# Stepwise mutation of a nanobody against PTS sugar transporter subunit IIA

The target is PTS sugar transporter subunit IIA from Limosilactobacillus fermentum.

Target sequence: MSLNVVLKKFTQISSYDEWIDKIFSVVKTGLPKNDIIRNINYRDSLGSSRIDKNLILPHIVNGELQESYVVISQINKAVRYIDCKPVSNAIVVVSKPNDPSVGSFIDRLVDDEFIQRICNGKLNNQKLRELLKGKR

Starting nanobody, numbered sequentially along the chain: QVQLVESGGGLVQAGGTLKLSCAASGSGFRIYSRAWYRQAPGKQRELVASIGISGKTYYADSVKGRFTISKDNAENTLYLRMNSLKPEDTAVYYCKALIEVGGIFGLYWGQGTQVTVSS

Predicted complex (target, then binder):
Amino acid sequence: MSLNVVLKKFTQISSYDEWIDKIFSVVKTGLPKNDIIRNINYRDSLGSSRIDKNLILPHIVNGELQESYVVISQINKAVRYIDCKPVSNAIVVVSKPNDPSVGSFIDRLVDDEFIQRICNGKLNNQKLRELLKGKR
Amino acid sequence: QVQLVESGGGLVQAGGTLKLSCAASGSGFRIYSRAWYRQAPGKQRELVASIGISGKTYYADSVKGRFTISKDNAENTLYLRMNSLKPEDTAVYYCKALIEVGGIFGLYWGQGTQVTVSS
């Protein structure tokens, strides 16, 4: 297995910063949480990662990673993102440099149906596994 | 700034062939995946075909065997060859791409090109 794709749902998240902190409190990448958060904060300083009305894509690359991660995360009440607009779905990519499996995942984002199935409020682990098989 | 510009649309008789192009212009960008969408009057925009960074393709059932998506990475150009065209293929065709600029991913759309298939 070359890519770790995980679904993390949270409640009682009141800010984007809290959301990111919670994600990397439960998803262990092998690097210190604060190093990952620092990478995300730098990426955020470059501009908004919003790719759809209710979806952001914070994508960072770190050469010290042993494995790449894609965290699909959802919260029950939208928070204000750095562009001052609400969001409740995130795909957070923490990637080794030049990881082909991350590229293959990211290629799916051009498909509106893939985005809809992530964001429609009905995603669970079984549906995620079906979605990742990529039949269409 | 990255722009996607479609060309190659037009009027064609049923059974005919058209080749659409979508050129990406600008600098400092990297294209990951690309797709053709179409929107007929009064209908929702639909995915026609897509091609990933590896060259893997997908086609909607309604166009399989008739349409071919391809790309030229050296010229940052996406193509759609449309054979055996039918009146129901009449639509505005849009290219869509997932593009990275300075570490930031975004979904970009072209302006569209009209394809009209007469009987």

All structures and binding changes described here are computed predictions, not measurements.

## 1. Position 104

In our computational screen, phenylalanine in place of Ile104 in CDR3 is predicted to strengthen binding. The ring keeps isoleucine's contacts with target Leu46 and Gly47 and adds Ser48, suggesting that a longer side chain covers this loop better. This variant becomes the current lead.

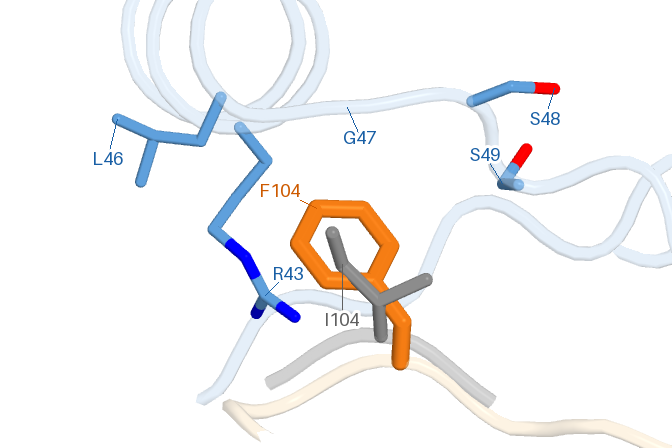
Phenylalanine in place of Ile104 beside target Leu46, Gly47 and Ser48, with the old side chain gray, the new one orange and target residues blue. Dashes in these pictures mark polar contacts in a single prediction; the text follows the consensus of the predictions, so the two can differ.

## 2. Positions 56 and 103

With glutamate in place of Lys56 (CDR2) and tryptophan in place of Gly103 (CDR3), predicted binding goes down. Position 56 loses its like-charge contact with target Lys135 but gains no salt bridge. Tryptophan lies against target Tyr42 and Leu46, giving up glycine's backbone hydrogen bond to Arg43. Either mutation could be responsible.

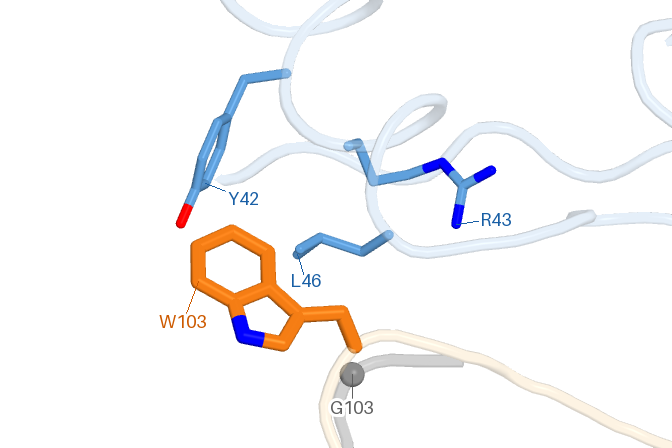
Tryptophan in place of Gly103, with target Tyr42, Arg43 and Leu46.

## 3. Positions 96 and 104

Tryptophan in place of Lys96 and leucine in place of Phe104, both in CDR3, give a large predicted regression from the current lead. The variant cannot be placed reliably on the target. Removing the lysine, which forms a salt bridge with target Asp112 and hydrogen-bonds to the Val110 backbone, is one plausible cause.

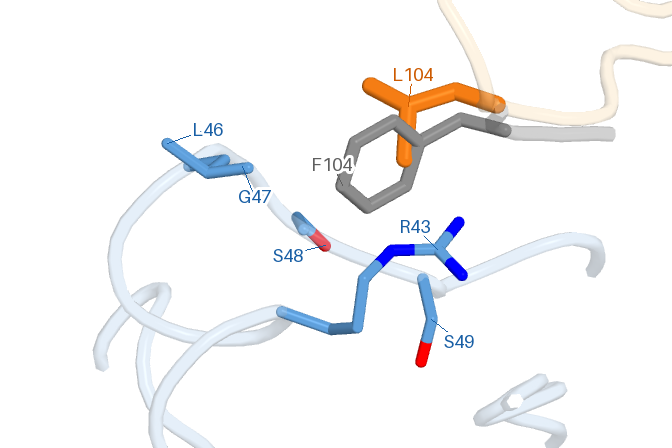
Leucine in place of Phe104, overlaid on the earlier design's pose near target Leu46, Gly47 and Ser48.

## 4. Positions 96 and 105

Computed affinity with valine in place of Lys96 and serine in place of Phe105 (CDR3) turns out far lower. Valine loses the links to target Val110 and Asp112. Serine contacts target Ser48 and Ser49 instead of Leu57, His59 and Ile106, so a salt bridge and hydrophobic packing disappear together.

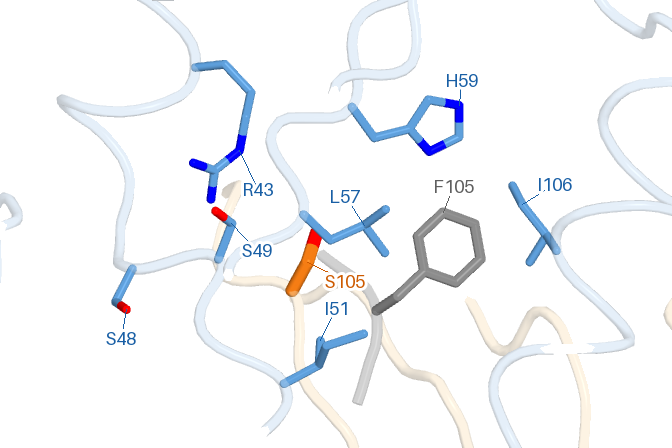
Serine in place of Phe105, with target Ser48, Ser49, Leu57, His59 and Ile106.

## 5. Position 105

Modelling places aspartate in place of Phe105 far below the current lead. Aspartate gains a salt bridge to target Arg43 and hydrogen bonds to Ser48, Ser49 and His59. However, packing against target Leu57 and Ile106 is lost, and binder Ser33 and Ile53 lose contacts with target Asp107. Polar bonds apparently cannot replace a ring in this largely hydrophobic patch.

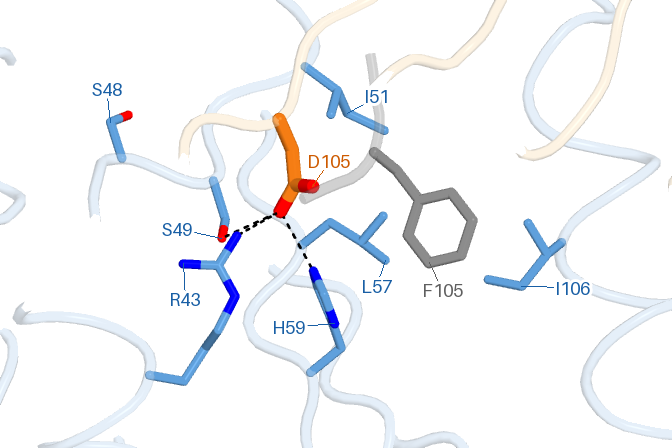
Aspartate in place of Phe105, with target Arg43, Ser48, Ser49 and His59.

## 6. Position 35

Once leucine is put in place of Ala35 in CDR1, the modelled interaction is severely undermined. Both residues touch target Val110, but binder framework residue Tyr37 now loses its hydrogen bonds to the backbone of target Val110 and Asp112. The added bulk probably disturbs a close fit.

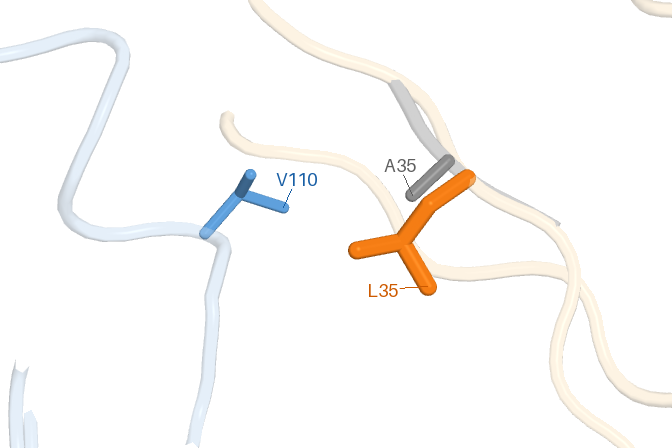
Leucine in place of Ala35, with target Val110.

## 7. Positions 34 and 107

Glutamine in place of Arg34 (CDR1) with histidine in place of Leu107 (CDR3) is predicted to weaken binding greatly. Position 34 only grazes target Val110 in either form. Histidine retains leucine's contact with target Ile51 and adds a hydrogen bond to the Leu109 backbone, so the contacts do not readily explain the loss.

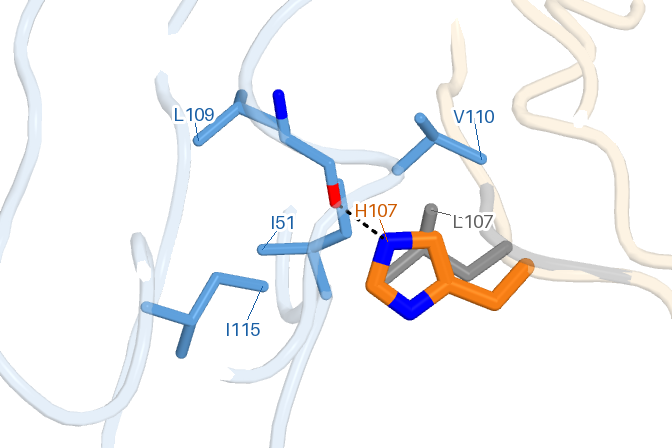
Histidine in place of Leu107, with target Ile51, Leu109, Val110 and Ile115.

## 8. Positions 52 and 105

With alanine in place of Gly52 (CDR2) and tyrosine in place of Phe105, expected binding goes down. Alanine makes fuller contact with target Asp107, while tyrosine preserves the ring's packing and hydrogen-bonds to target His59. These gains leave the decline unexplained, although burying a hydroxyl can be costly.

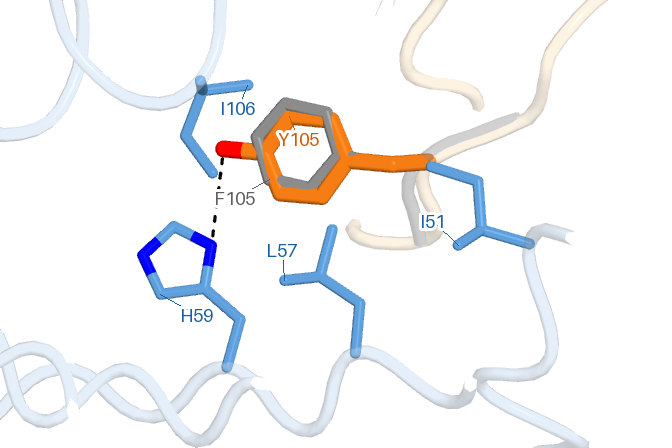
Tyrosine in place of Phe105, with target Leu57, His59 and Ile106.

## 9. Position 33

Aspartate in place of Ser33 in CDR1 is a large predicted regression, and no dependable binding geometry emerges. Serine sits against target Asp107 and Val110 and hydrogen-bonds to the Asp107 backbone. A carboxylate here would probably be repelled by that acidic neighbor.

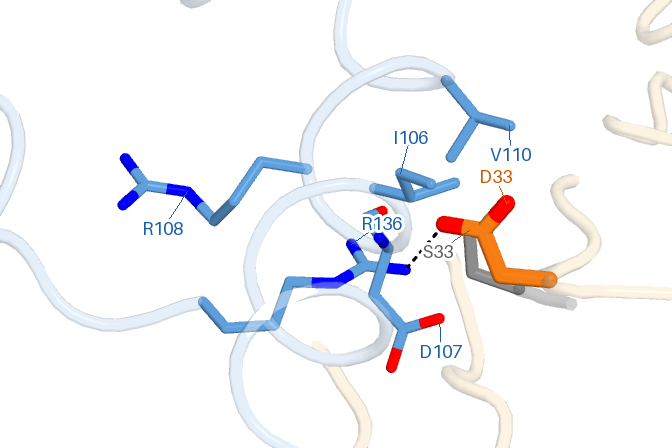
Aspartate in place of Ser33, with target Asp107 and Val110.

## 10. Positions 56 and 104

Predicted affinity with serine in place of Lys56 and histidine in place of Phe104 turns out lower. Serine loses touch with target Lys135. Histidine keeps phenylalanine's loop contacts and adds hydrogen bonds to the backbone of target Arg43 and Gly47. The cause is unclear, and the step 1 variant remains the current lead.

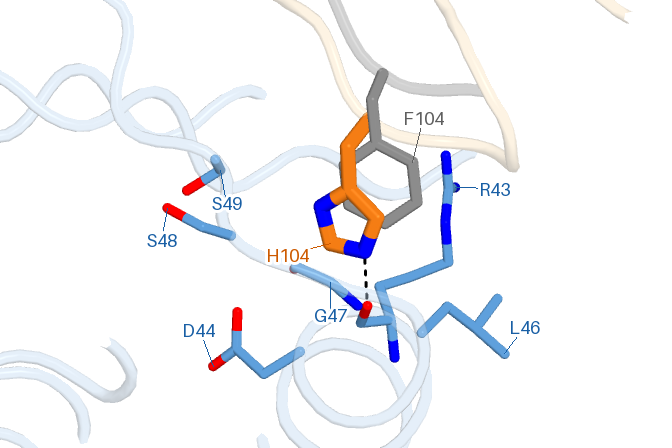
Histidine in place of Phe104, with target Arg43, Asp44, Leu46 and Gly47.

## 11. Positions 33 and 34

Modelling puts glycine in place of Ser33, combined with glutamine in place of Arg34, above the current lead. Glycine gives up serine's contacts with target Asp107 and Val110 and hydrogen-bonds to Asp107 through its own backbone. Position 34 stays peripheral. Removing a side chain may ease the fit against the target helix, though neither mutation is tested alone. Both are carried forward.

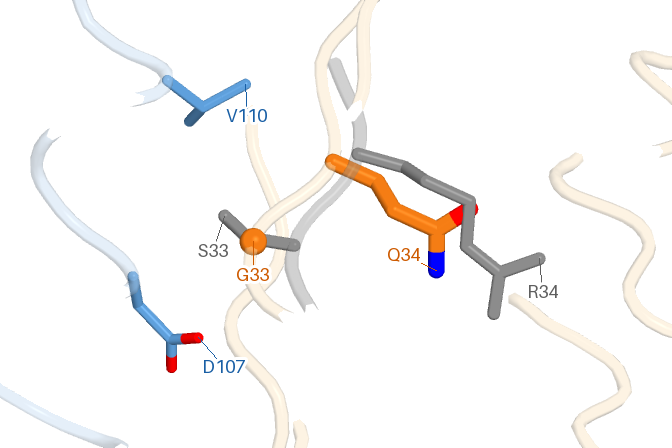
Glycine in place of Ser33 and glutamine in place of Arg34, with target Asp107 and Val110.

## 12. Positions 53 and 98

Once threonine is put in place of Ile53 (CDR2) and alanine in place of Leu98 (CDR3), the predicted interaction is strengthened. Threonine keeps the backbone hydrogen bond to target Asp107 and adds one from its hydroxyl. Alanine largely withdraws from target Ile106, which binder Tyr32 now contacts. Either change may help, and both enter the current lead.

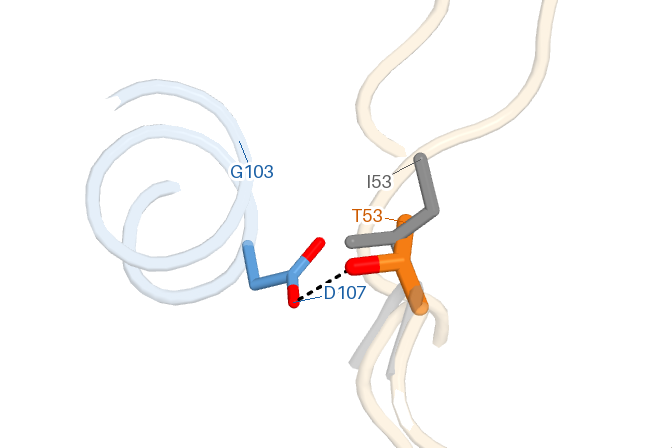
Threonine in place of Ile53, with target Gly103 and Asp107.

## 13. Positions 98 and 104

Threonine in place of Ala98 with histidine in place of Phe104 is predicted to leave binding about unchanged. Where alanine made little contact, threonine meets target Leu109 and hydrogen-bonds to the Val110 backbone. Histidine trades packing against target Ser48 for bonds to the Arg43 and Gly47 backbone. The new bonds may only repay the cost of displacing water, and neither mutation is kept.

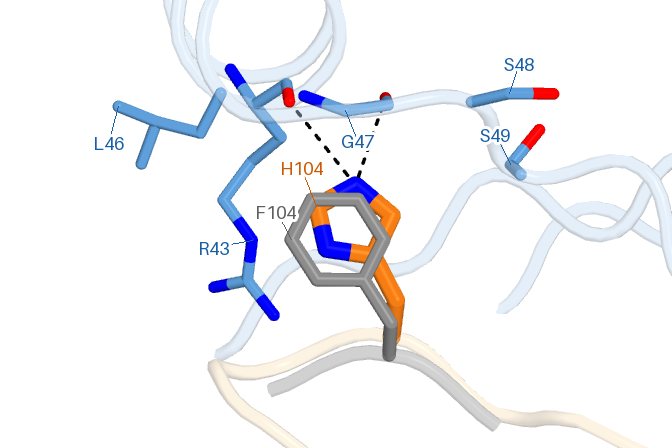
Histidine in place of Phe104, with target Arg43, Leu46, Gly47 and Ser49.

## 14. Positions 53 and 56

With serine in place of both Thr53 and Lys56, modelled binding essentially stays put. Ser53 loses some packing but retains the hydrogen bonds to target Asp107, suggesting that threonine's methyl group is dispensable. Position 56 loses only a marginal contact with target Lys135. The current lead stands.

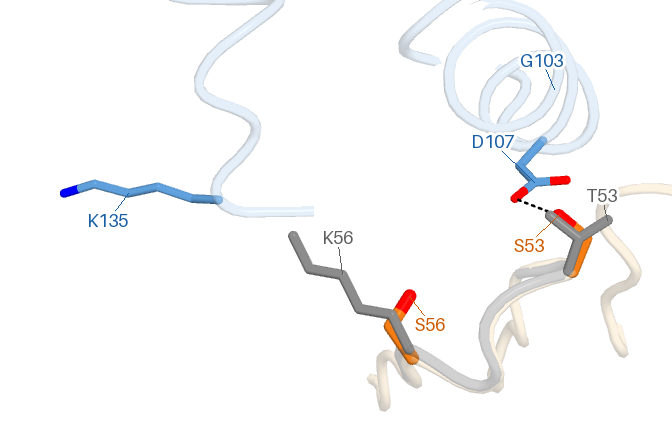
Serine in place of Thr53 and of Lys56, with target Gly103, Asp107 and Lys135.

## 15. Position 104

Arginine in place of Phe104 gives no appreciable predicted change from the current lead. Packing along the target loop shrinks to Gly47, but arginine hydrogen-bonds to the Leu46 backbone, and binder Gly103 gains a bond to target His59. These effects appear to cancel, and phenylalanine is retained.

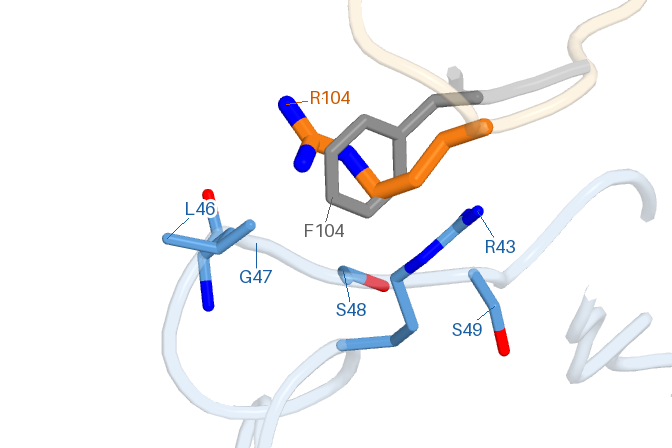
Arginine in place of Phe104, with target Leu46, Gly47, Ser48 and Ser49.

## 16. Positions 52 and 104

Computed affinity with alanine in place of Gly52 and histidine in place of Phe104 turns out about the same. Alanine again rests against target Asp107. Histidine covers less of the target loop but hydrogen-bonds to the Arg43 backbone, perhaps an even exchange. Neither mutation is adopted.

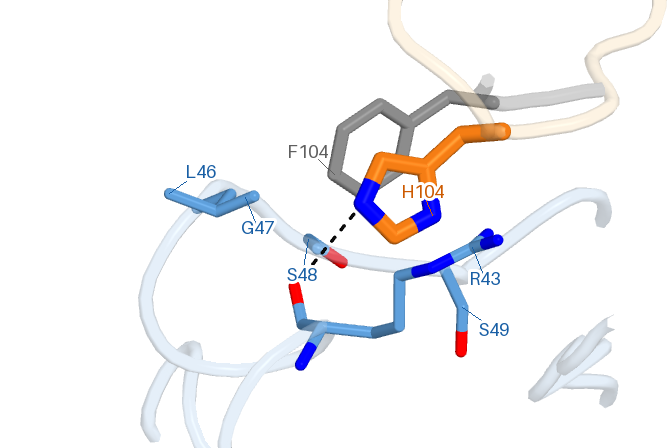
Histidine in place of Phe104, with target Arg43 and Gly47.

## 17. Positions 33 and 105

Modelling ranks serine in place of Gly33, with histidine in place of Phe105, below the current lead. Serine regains its earlier contacts but loses glycine's backbone bond to target Asp107. Histidine keeps the contacts with target Leu57, His59 and Ile106 and hydrogen-bonds to His59. The restored side chain, the more polar ring or both may be unfavorable.

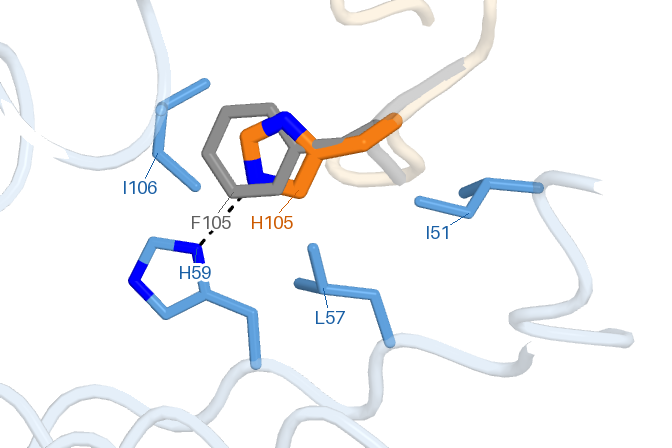
Histidine in place of Phe105, with target Leu57, His59 and Ile106.

## Final design and target preferences

The best design is the step 12 variant, predicted to bind far better than the starting nanobody. Its new residues are Gly33, Gln34, Thr53, Ala98 and Phe104.

Final sequence: QVQLVESGGGLVQAGGTLKLSCAASGSGFRIYGQAWYRQAPGKQRELVASIGTSGKTYYADSVKGRFTISKDNAENTLYLRMNSLKPEDTAVYYCKAAIEVGGFFGLYWGQGTQVTVSS

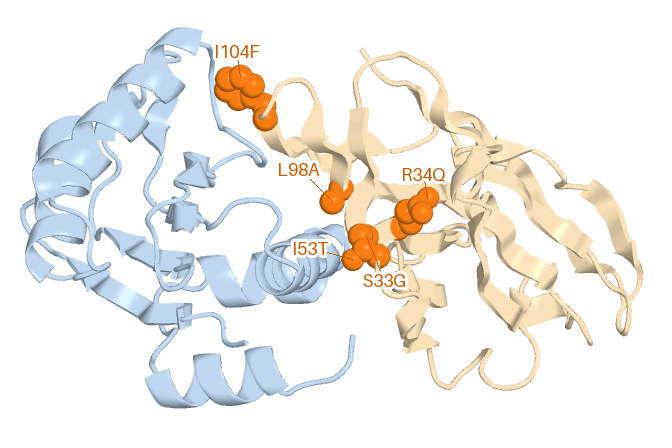
The final complex, with the target pale blue, the binder pale orange and side chains that differ from the start as orange spheres.

The predictions favor a close fit against the target helix bearing Asp107 and Val110. On the binder, this means small residues at 33 and 35 and probably a hydroxyl at 53, although the gains at 33 and 53 each come with a second mutation. Binder Tyr37 and Lys96 anchor target Val110 and Asp112, and both variants lacking that lysine fare much worse.

Binder position 105 does best with phenylalanine against target Leu57, His59 and Ile106. Position 104 is more permissive: phenylalanine outperforms isoleucine along the target loop, but arginine, and histidine in some combinations, do about as well. The predictions argue against aspartate at 33 or 105, added bulk at 35, and trading hydrophobic packing at 105 for extra hydrogen bonds.